The binder, an antibody Fv, covered a mostly helical surface and an adjoining loop on a bacterial DUF4129 domain-containing protein. All structures, gains, losses and ties described here were computed, not measured.

Target sequence: MWILTTIGFFSIVQKPRQSGLTIRSRVATDLDRLRTTYLPTLSATVAGAGTDYPYRATVGREEFALALAQIARDITYANFKGEVARRHGHERERTYSKVWGVLQELEGGSS

Starting design: VH: QVQLVETGGGLVQPGGSLRLSCEASEISIDENVMTWVRQAPGKGLEWVSLIAELSLTFLSDSLKGRFTVSRDNSKNTMNLEMNSLRAGDTAVYYCARLDARTGRYLDVWGQGTTVTVSS VL: AIQLTQSPSSLSASVGDRVTITCQATHDNLRPVNWYQQKPGKAPKLLIYDSSKLHTGVPSRFSGSGFGTTFTFTISSLQPEDIATYFCHQSIAFLSIFGPGTKVEIK

Backbone model:
């Protein structure tokens, strides 16, 4: 699973033989914000673990499900990019806007 | 009006077990995030456990393995099963609901049920 | 781990006095703070939610404010019925964190 949220971008997977989940990020502070705002049980961030993502942490499956429920309830903004700019600044907003632009390709080739 | 009523408190010896129940009126337990909070005599409020949608449950780390939270939708109750009780578990146990819209604050509380673990 | 502290731990004031209680979080988790009143032998009662909003039926002498890590609760003119312990609270993914409480007495 990939999620783009107002607190960060995350990749979520279950590794072989893992009972919980591994949450990965491009930016260490994204995991720090996730821990402080939604997942107080998220493990300490490990850097340089030799994966596609430079940062990772682990959490229980039930705790992650509760966090997603609260993230959904916290959607009060009318404009996602505006909220991202408010929380992270315009550099992050521009990066998310490029993702939005790439995803417009899903609209192509309708004939 | 929404009401929560706790039952099942009492006097128990160390190592014993009790089952608390919280019955709700005017709301459905399975559509709300429900919480157990306890208060030892003369002490502050301590979060114990919650049960949320899809029967997602979570307990305080210190209580895992001794306590279990569940619900019975046919009786519209949330239950707390307490095992291996210790003197430190002596408290008033409150049932409370997180606000139905936001889940950010406890807008309804029961009056509590008293558990006394006496050696 | 996120913790809430409260200051003072207790206070004694005269009827009509302005009373202020501070709640401090160890981290800015972008969460508001809620305030509860508990009279002796009674269940807690919600007074203020989302840092500054009065719960239904709560007198206007109660107020709250703050953001980040520092939050305040104020009684503008203390009344005899306000003798209670006051708790601050945050909910983080439905997990409740409580301050230790502040006991308010009339001298």
């Amino acid at each position: 699973m990939w999620i783009l949220t107002t607190i960060g971008f995350f990749s979520i997977v279950q590794k072989p033989r893992q009972s919980g989940l591994t949450i990965r990020s491009r930016v260490a502070t994204d995991l720090d914000r996730l821990r402080t705002t939604y997942l107080p049980t998220l493990s300490a961030t490990v850097a340089g673990a030799g994966t596609d993502y430079p940062y990772r942490a682990t959490v229980g499956r039930e705790e992650f499900a509760l966090a997603l429920a609260q993230i959904a309830r916290d959607i009060t903004y009318a404009n996602f990019k505006g909220e991202v700019a408010r929380r992270h600044g315009h550099e992050r907003e521009r990066t998310y806007s490029k993702v939005w632009g790439v995803l417009q390709e899903l609209e192509g080739g309708s004939s | 009006q929404v009401q929560l009523v706790e039952t099942g408190g009492g006097l128990v010896q160390p190592g014993g077990s009790l089952r608390l129940s919280c019955e709700a009126s005017e709301i459905s337990i399975d559509e709300n995030v429900m919480t157990w909070v306890r208060q030892a005599p003369g002490k502050g409020l301590e979060w114990v456990s919650l049960i949320a949608e899809l029967s997602l449950t979570f307990l305080s780390d210190s209580l895992k393995g001794r306590f279990t939270v569940s619900r019975d939708n046919s009786k519209n109750t949330m239950n707390l099963e307490m095992n291996s009780l210790r003197a430190g578990d002596t408290a008033v146990y409150y049932c409370a609901r997180l606000d139905a819209r936001t889940g950010r604050y406890l807008d309804v509380w029961g009056q509590g049920t008293t558990v006394t673990v006496s050696s | 781990a996120i913790q809430l502290t409260q200051s003072p731990s207790s206070l004694s004031a005269s009827v009509g006095d302005r009373v202020t209680i501070t709640c401090q979080a160890t981290h800015d988790n972008l969460r508001p703070v809620n305030w509860y009143q508990q009279k002796p032998g009674k269940a807690p009662k919600l007074l203020i939610y989302d840092s500054s909003k009065l719960h239904t039926g709560v007198p206007s002498r109660f107020s709250g404010s703050g953001f980040g890590t520092t939050f305040t609760f104020t009684i503008s003119s203390l009344q005899p019925e306000d003798i209670a312990t006051y708790f601050c609270h945050q909910s983080i993914a439905f997990l409740s964190i409580f301050g230790p409480g502040t006991k308010v007495e009339i001298k």

Numbering runs sequentially along each chain, without an antibody numbering scheme. Initially, the light chain lay against target T36 to P40, heavy-chain CDR-H2 against the helix around target L66, and CDR-H3 beside target Q70, R73 and D74.

## Round 1

Variant heavy-chain F58->P + G103->N + light-chain F94->I was predicted to be a compromised binder. It could not be placed reliably. F58 in CDR-H2 and F94 in CDR-L3 had both rested on target L66, so losing these rings may have stripped its hydrophobic cover, though no substitution was isolated.

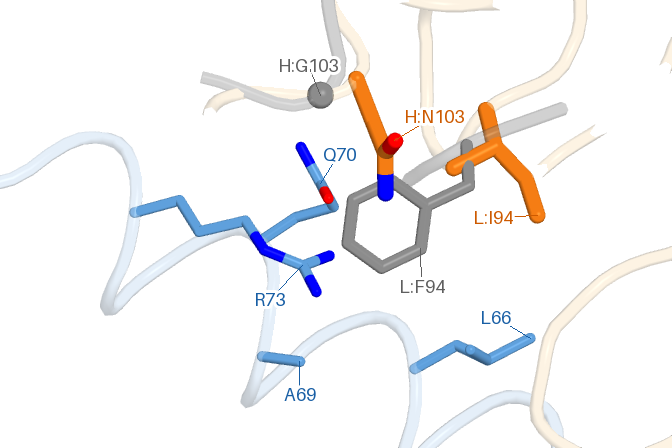
Light-chain F94->I and heavy-chain G103->N near target L66, A69, Q70 and R73, with old side chains gray, new ones orange and target residues blue. These views use one predicted model apiece and draw its polar contacts as dashes; some don't hold up in repeat predictions, and the text doesn't count them.

## Round 2

Carrying light-chain F94->M, the modelled complex appeared less stable than the current lead, still the starting design. Its binding geometry was uncertain. The ring had lain across target L66, A69, Q70 and R73, and flexible methionine perhaps could not replace it in that arrangement.

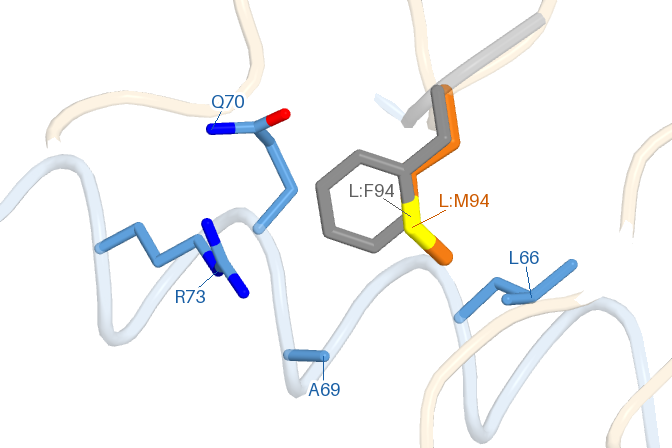
Light-chain F94->M, overlaid on the earlier pose, near target L66, A69, Q70 and R73.

## Round 3

With heavy-chain D99->T + light-chain R31->Y + F94->Y, the predicted interaction was undermined. No dependable pose emerged. R31 in CDR-L1 had hydrogen-bonded to the target T37 backbone, leaned on Y38 and formed a salt bridge with D74. Tyrosine lacks that positive charge, a plausible but unisolated cause.

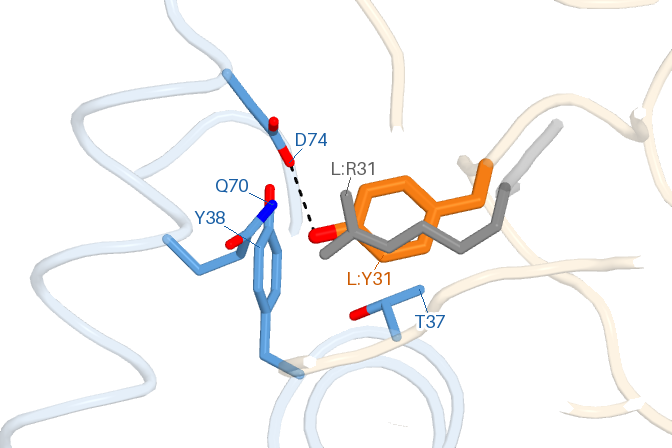
Light-chain R31->Y near target T37, Y38, Q70 and D74.

## Round 4

Heavy-chain D30->S + light-chain R31->K + I92->Y appeared to impair modelled binding. The pose was again unresolved. Lysine kept the charge but lacked arginine's broad hydrogen-bonding group, while tyrosine may have crowded the place where I92 met target Y38 and P40. D30 had made no lasting contact.

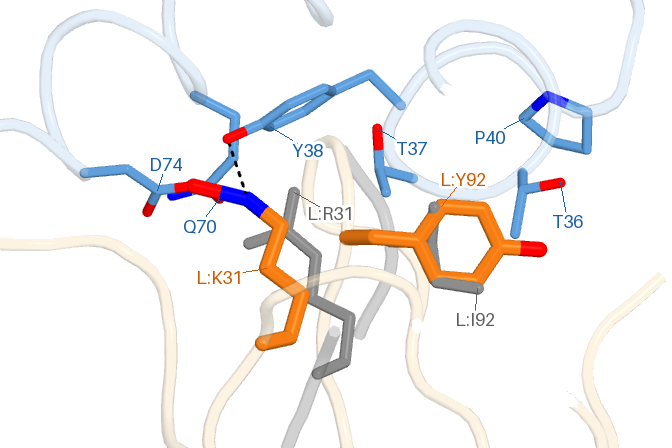
Light-chain R31->K and I92->Y near target T37, Y38, P40 and D74.

## Round 5

Variant heavy-chain L54->F + light-chain N29->T + A93->G behaved in the models as an improved binder and became the current lead. T29 kept the contact with target T36 and added a backbone hydrogen bond to T37. G93 traded contact with target Y38 for a backbone bond to Q70, which light-chain F94 also gained and heavy-chain T102 lost. Removing a methyl group may have let CDR-L3 settle closer, although credit could not be divided. F54 made no steady contact.

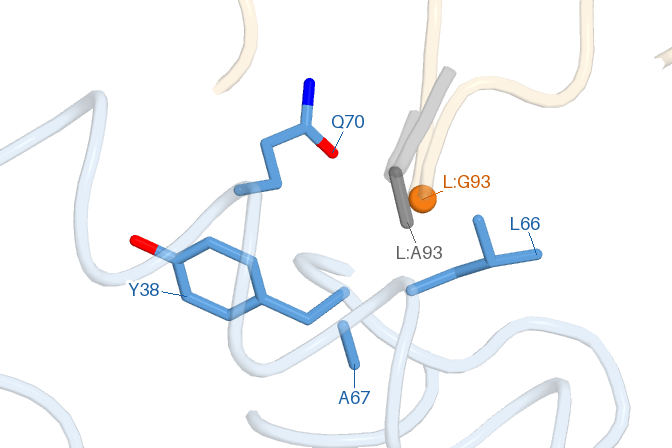
Light-chain A93->G near target Y38, L66 and Q70.

## Round 6

Carrying light-chain S96->Q, the predicted complex appeared more stable, and the substitution was kept. Neither residue consistently touched the target, suggesting an indirect effect on CDR-L3. Light-chain F94 gained contacts with target P40, T41 and E63, while heavy-chain L50 and L56 left target L66, and L56 also left A65.

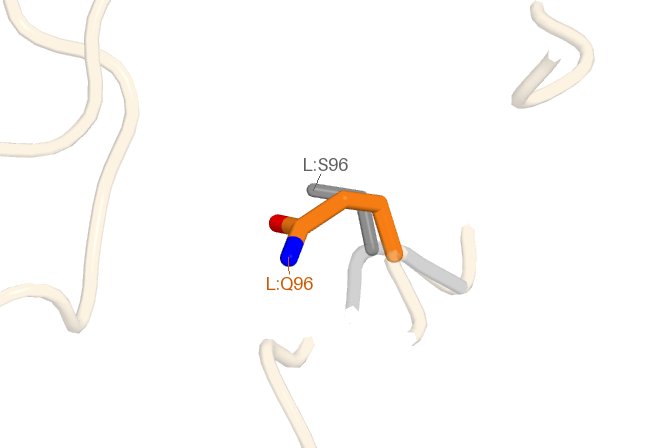
Light-chain S96->Q, with no target residue close enough to draw.

## Round 7

Due to heavy-chain L56->Y, the computed interaction was reinforced, giving a new lead. Both side chains lay against target E62. Tyrosine's polar tip may suit an acidic neighbor better than leucine does, but the unchanged contact did not explain the gain.

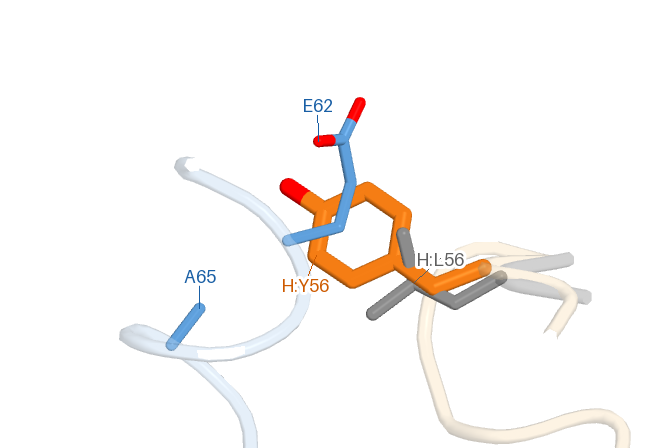
Heavy-chain L56->Y near target E62 and A65.

## Round 8

Heavy-chain Y56->E + T102->Y + light-chain L95->A appeared to impair predicted binding severely. No trustworthy placement was found. Glutamate could have been repelled by target E62, and alanine shortened a side chain that had rested on target P40. T102 had only grazed target R73.

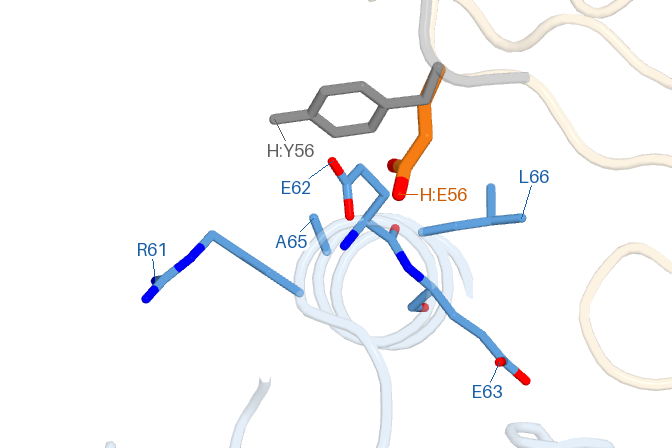
Heavy-chain Y56->E, overlaid on the earlier pose, near target R61, E62, E63 and L66.

## Round 9

Variant heavy-chain G103->L + light-chain L30->I + G93->S was modelled as a badly compromised binder. L103 reached target R73, and I30 exchanged target R33 for I7, T37, Y38 and R87. S93 touched target P40 but lacked glycine's backbone bond to Q70, and light-chain T29 lost its bond to target T37. The new packing apparently did not compensate.

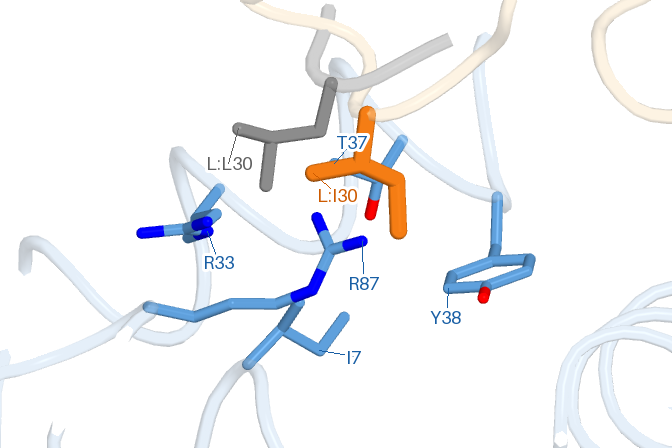
Light-chain L30->I near target I7, R33, T37, Y38 and R87.

## Round 10

Carrying light-chain F94->M, the modelled complex appeared about as stable as the current lead, which stayed in place. Methionine kept target P40 and T41 but dropped E63. Since round 2, this position had shifted toward the target's loop, where a flexible hydrophobic chain apparently sufficed.

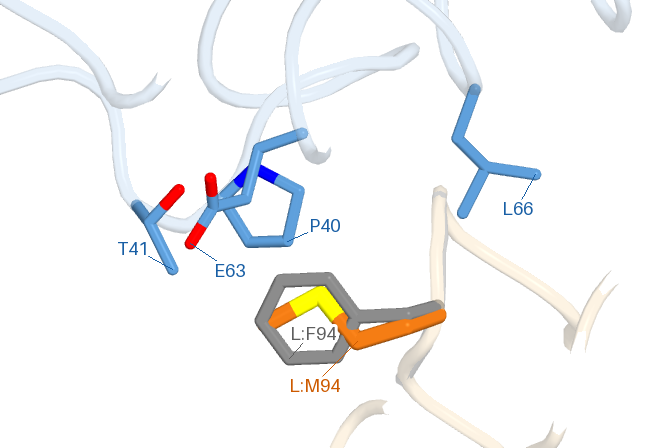
Light-chain F94->M near target P40, T41, E63 and L66.

## Round 11

With heavy-chain G103->R, the predicted interaction was essentially undisturbed, and the lead was unchanged. Glycine had scarcely reached target Q70 and R73. Arginine lay against R73, and heavy-chain R101 gained a backbone hydrogen bond to it. Repulsion between the positive charges may have offset these gains.

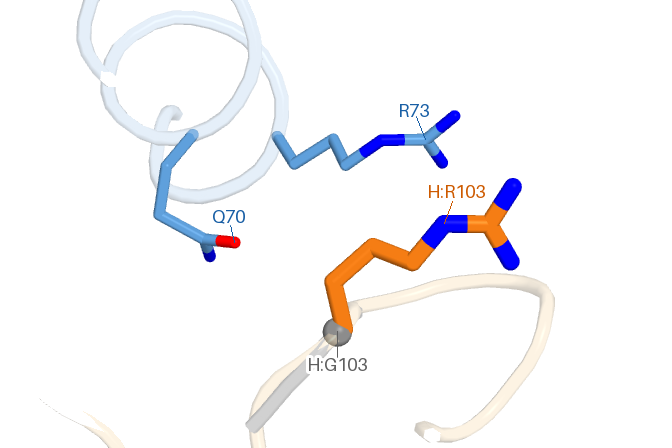
Heavy-chain G103->R near target Q70 and R73.

## Round 12

Heavy-chain S55->G appeared to have no real effect on computed binding and was not kept. Neither residue at this CDR-H2 position engaged the target steadily. Light-chain R31 lost contact with target Y38 at no evident cost.

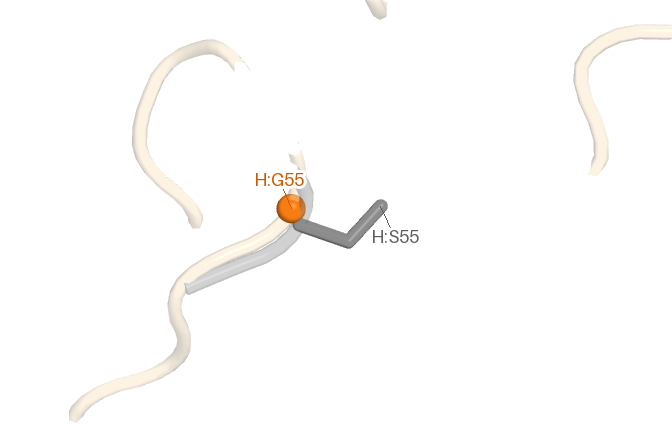
Heavy-chain S55->G, with no target residue near enough to show.

## Round 13

Variant heavy-chain E53->D + Y56->A + G103->R + light-chain F94->M was predicted to be an improved binder and took the lead. D53 lost a marginal contact with target R73, while R103 and heavy-chain R101 engaged it as in round 11. M94 retained target T41. A56 still touched target E62, and heavy-chain F54 now reached target A65 and L66.

Shrinking residues 53 and 56 may have made room for that ring. R103 and M94 had each been neutral alone, so the gain presumably came from the CDR-H2 substitutions or the combination.

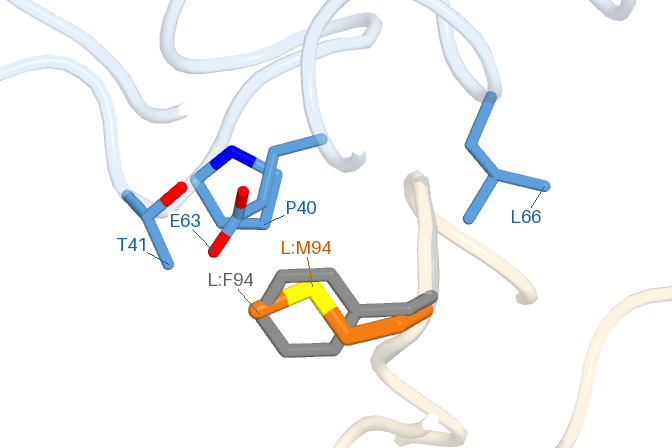
Light-chain F94->M near target P40, T41, E63 and L66.

## Round 14

Carrying heavy-chain R101->K + light-chain L30->F + R31->A + L95->S, the predicted complex appeared far less stable. Its arrangement could not be established. Alanine could not maintain the salt bridge to target D74, serine offered little hydrophobic surface to P40, and phenylalanine added bulk near R33. Lysine could in principle have preserved R101's backbone bond.

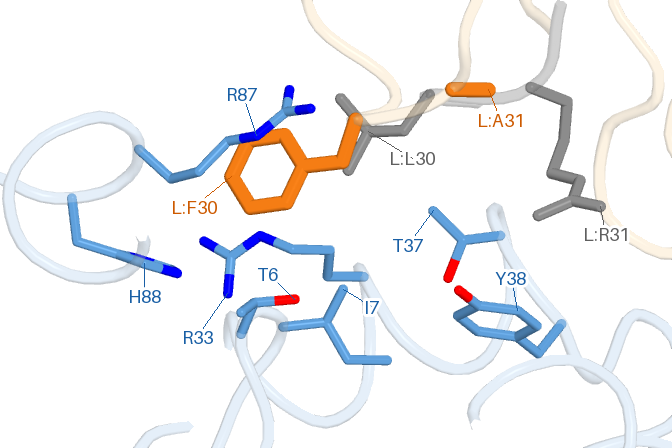
Light-chain L30->F and R31->A near target R33, T37, Y38 and R87.

## Round 15

Due to heavy-chain R103->G + R104->K + light-chain L30->I + G93->S, the modelled interaction was greatly undermined. K104 kept the salt bridge to target D74, and S93 bonded to the target Y38 backbone. However, I30 left target R33, and backbone bonds from heavy-chain R101 and T102 and light-chain T29 disappeared. The I30 and S93 pair had also featured in round 9, making it suspect, though it was never tested alone.

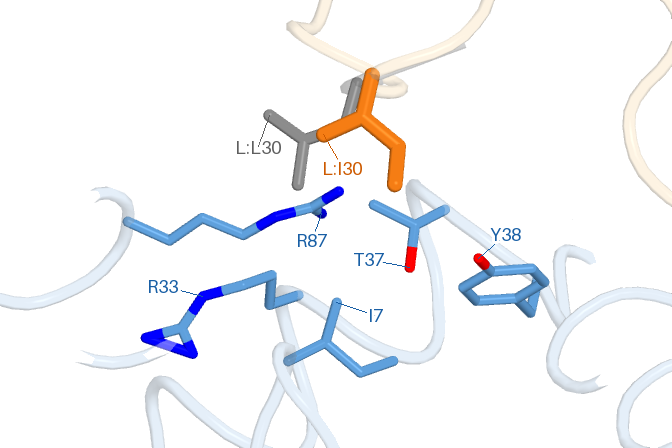
Light-chain L30->I near target I7, R33, T37, Y38 and R87.

## Round 16

Heavy-chain R103->D + light-chain T29->Y + I92->K appeared to impair predicted binding sharply. Although aspartate could complement target R73, no convincing pose resulted. Tyrosine may have crowded T29's backbone bond to target T37, and lysine put a charge where isoleucine had covered target T37 and P40.

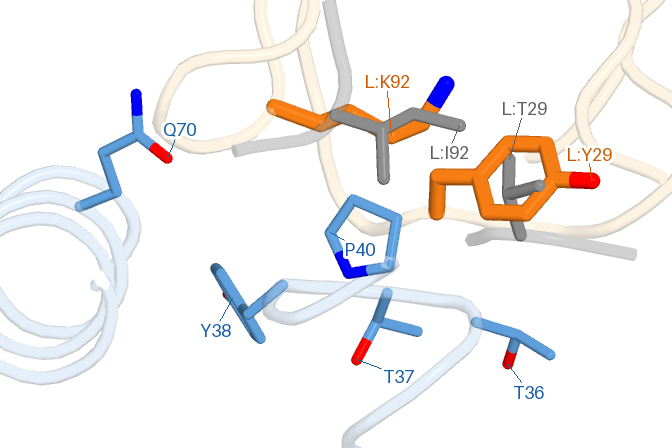
Light-chain I92->K and T29->Y near target T36, T37, Y38 and P40.

## The design and its target

The round 13 design was best overall, with a confidently modelled interface and far better predicted binding than the start. It carried heavy-chain E53->D + L54->F + L56->A + G103->R and light-chain N29->T + A93->G + F94->M + S96->Q.

Final design: VH: QVQLVETGGGLVQPGGSLRLSCEASEISIDENVMTWVRQAPGKGLEWVSLIADFSATFLSDSLKGRFTVSRDNSKNTMNLEMNSLRAGDTAVYYCARLDARTRRYLDVWGQGTTVTVSS VL: AIQLTQSPSSLSASVGDRVTITCQATHDTLRPVNWYQQKPGKAPKLLIYDSSKLHTGVPSRFSGSGFGTTFTFTISSLQPEDIATYFCHQSIGMLQIFGPGTKVEIK

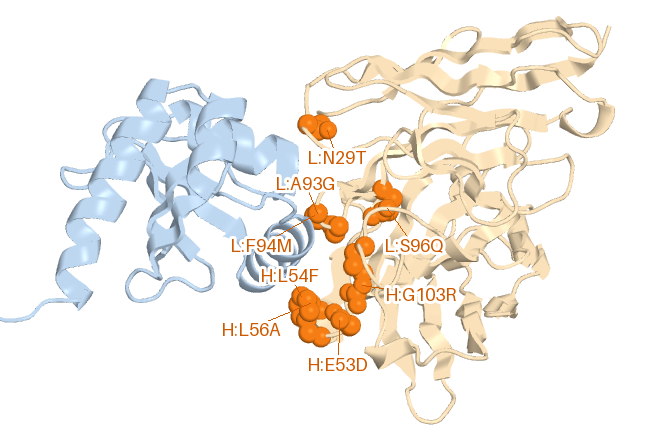
The final complex, with the target pale blue, the binder pale orange and side chains that differ from the start as orange spheres.

The predictions favored positive charge at target D74, supplied by light-chain R31 and heavy-chain R104, and hydrophobic cover on two patches: heavy-chain F54 and F58 around target L66, and light-chain I92, M94 and L95 over target T37, P40 and T41. They also favored backbone hydrogen bonds from light-chain T29 to target T37 and from heavy-chain R101 and T102 to target R73 and Q70. Light-chain Q96 helped, apparently indirectly, while heavy-chain 56 accommodated tyrosine or alanine.

The models argued against replacing light-chain R31, pairing light-chain I30 with S93, putting bulk or charge at light-chain 92, shrinking light-chain L95, or placing an acid beside target E62. Each warning rests on combined substitutions and remains tentative.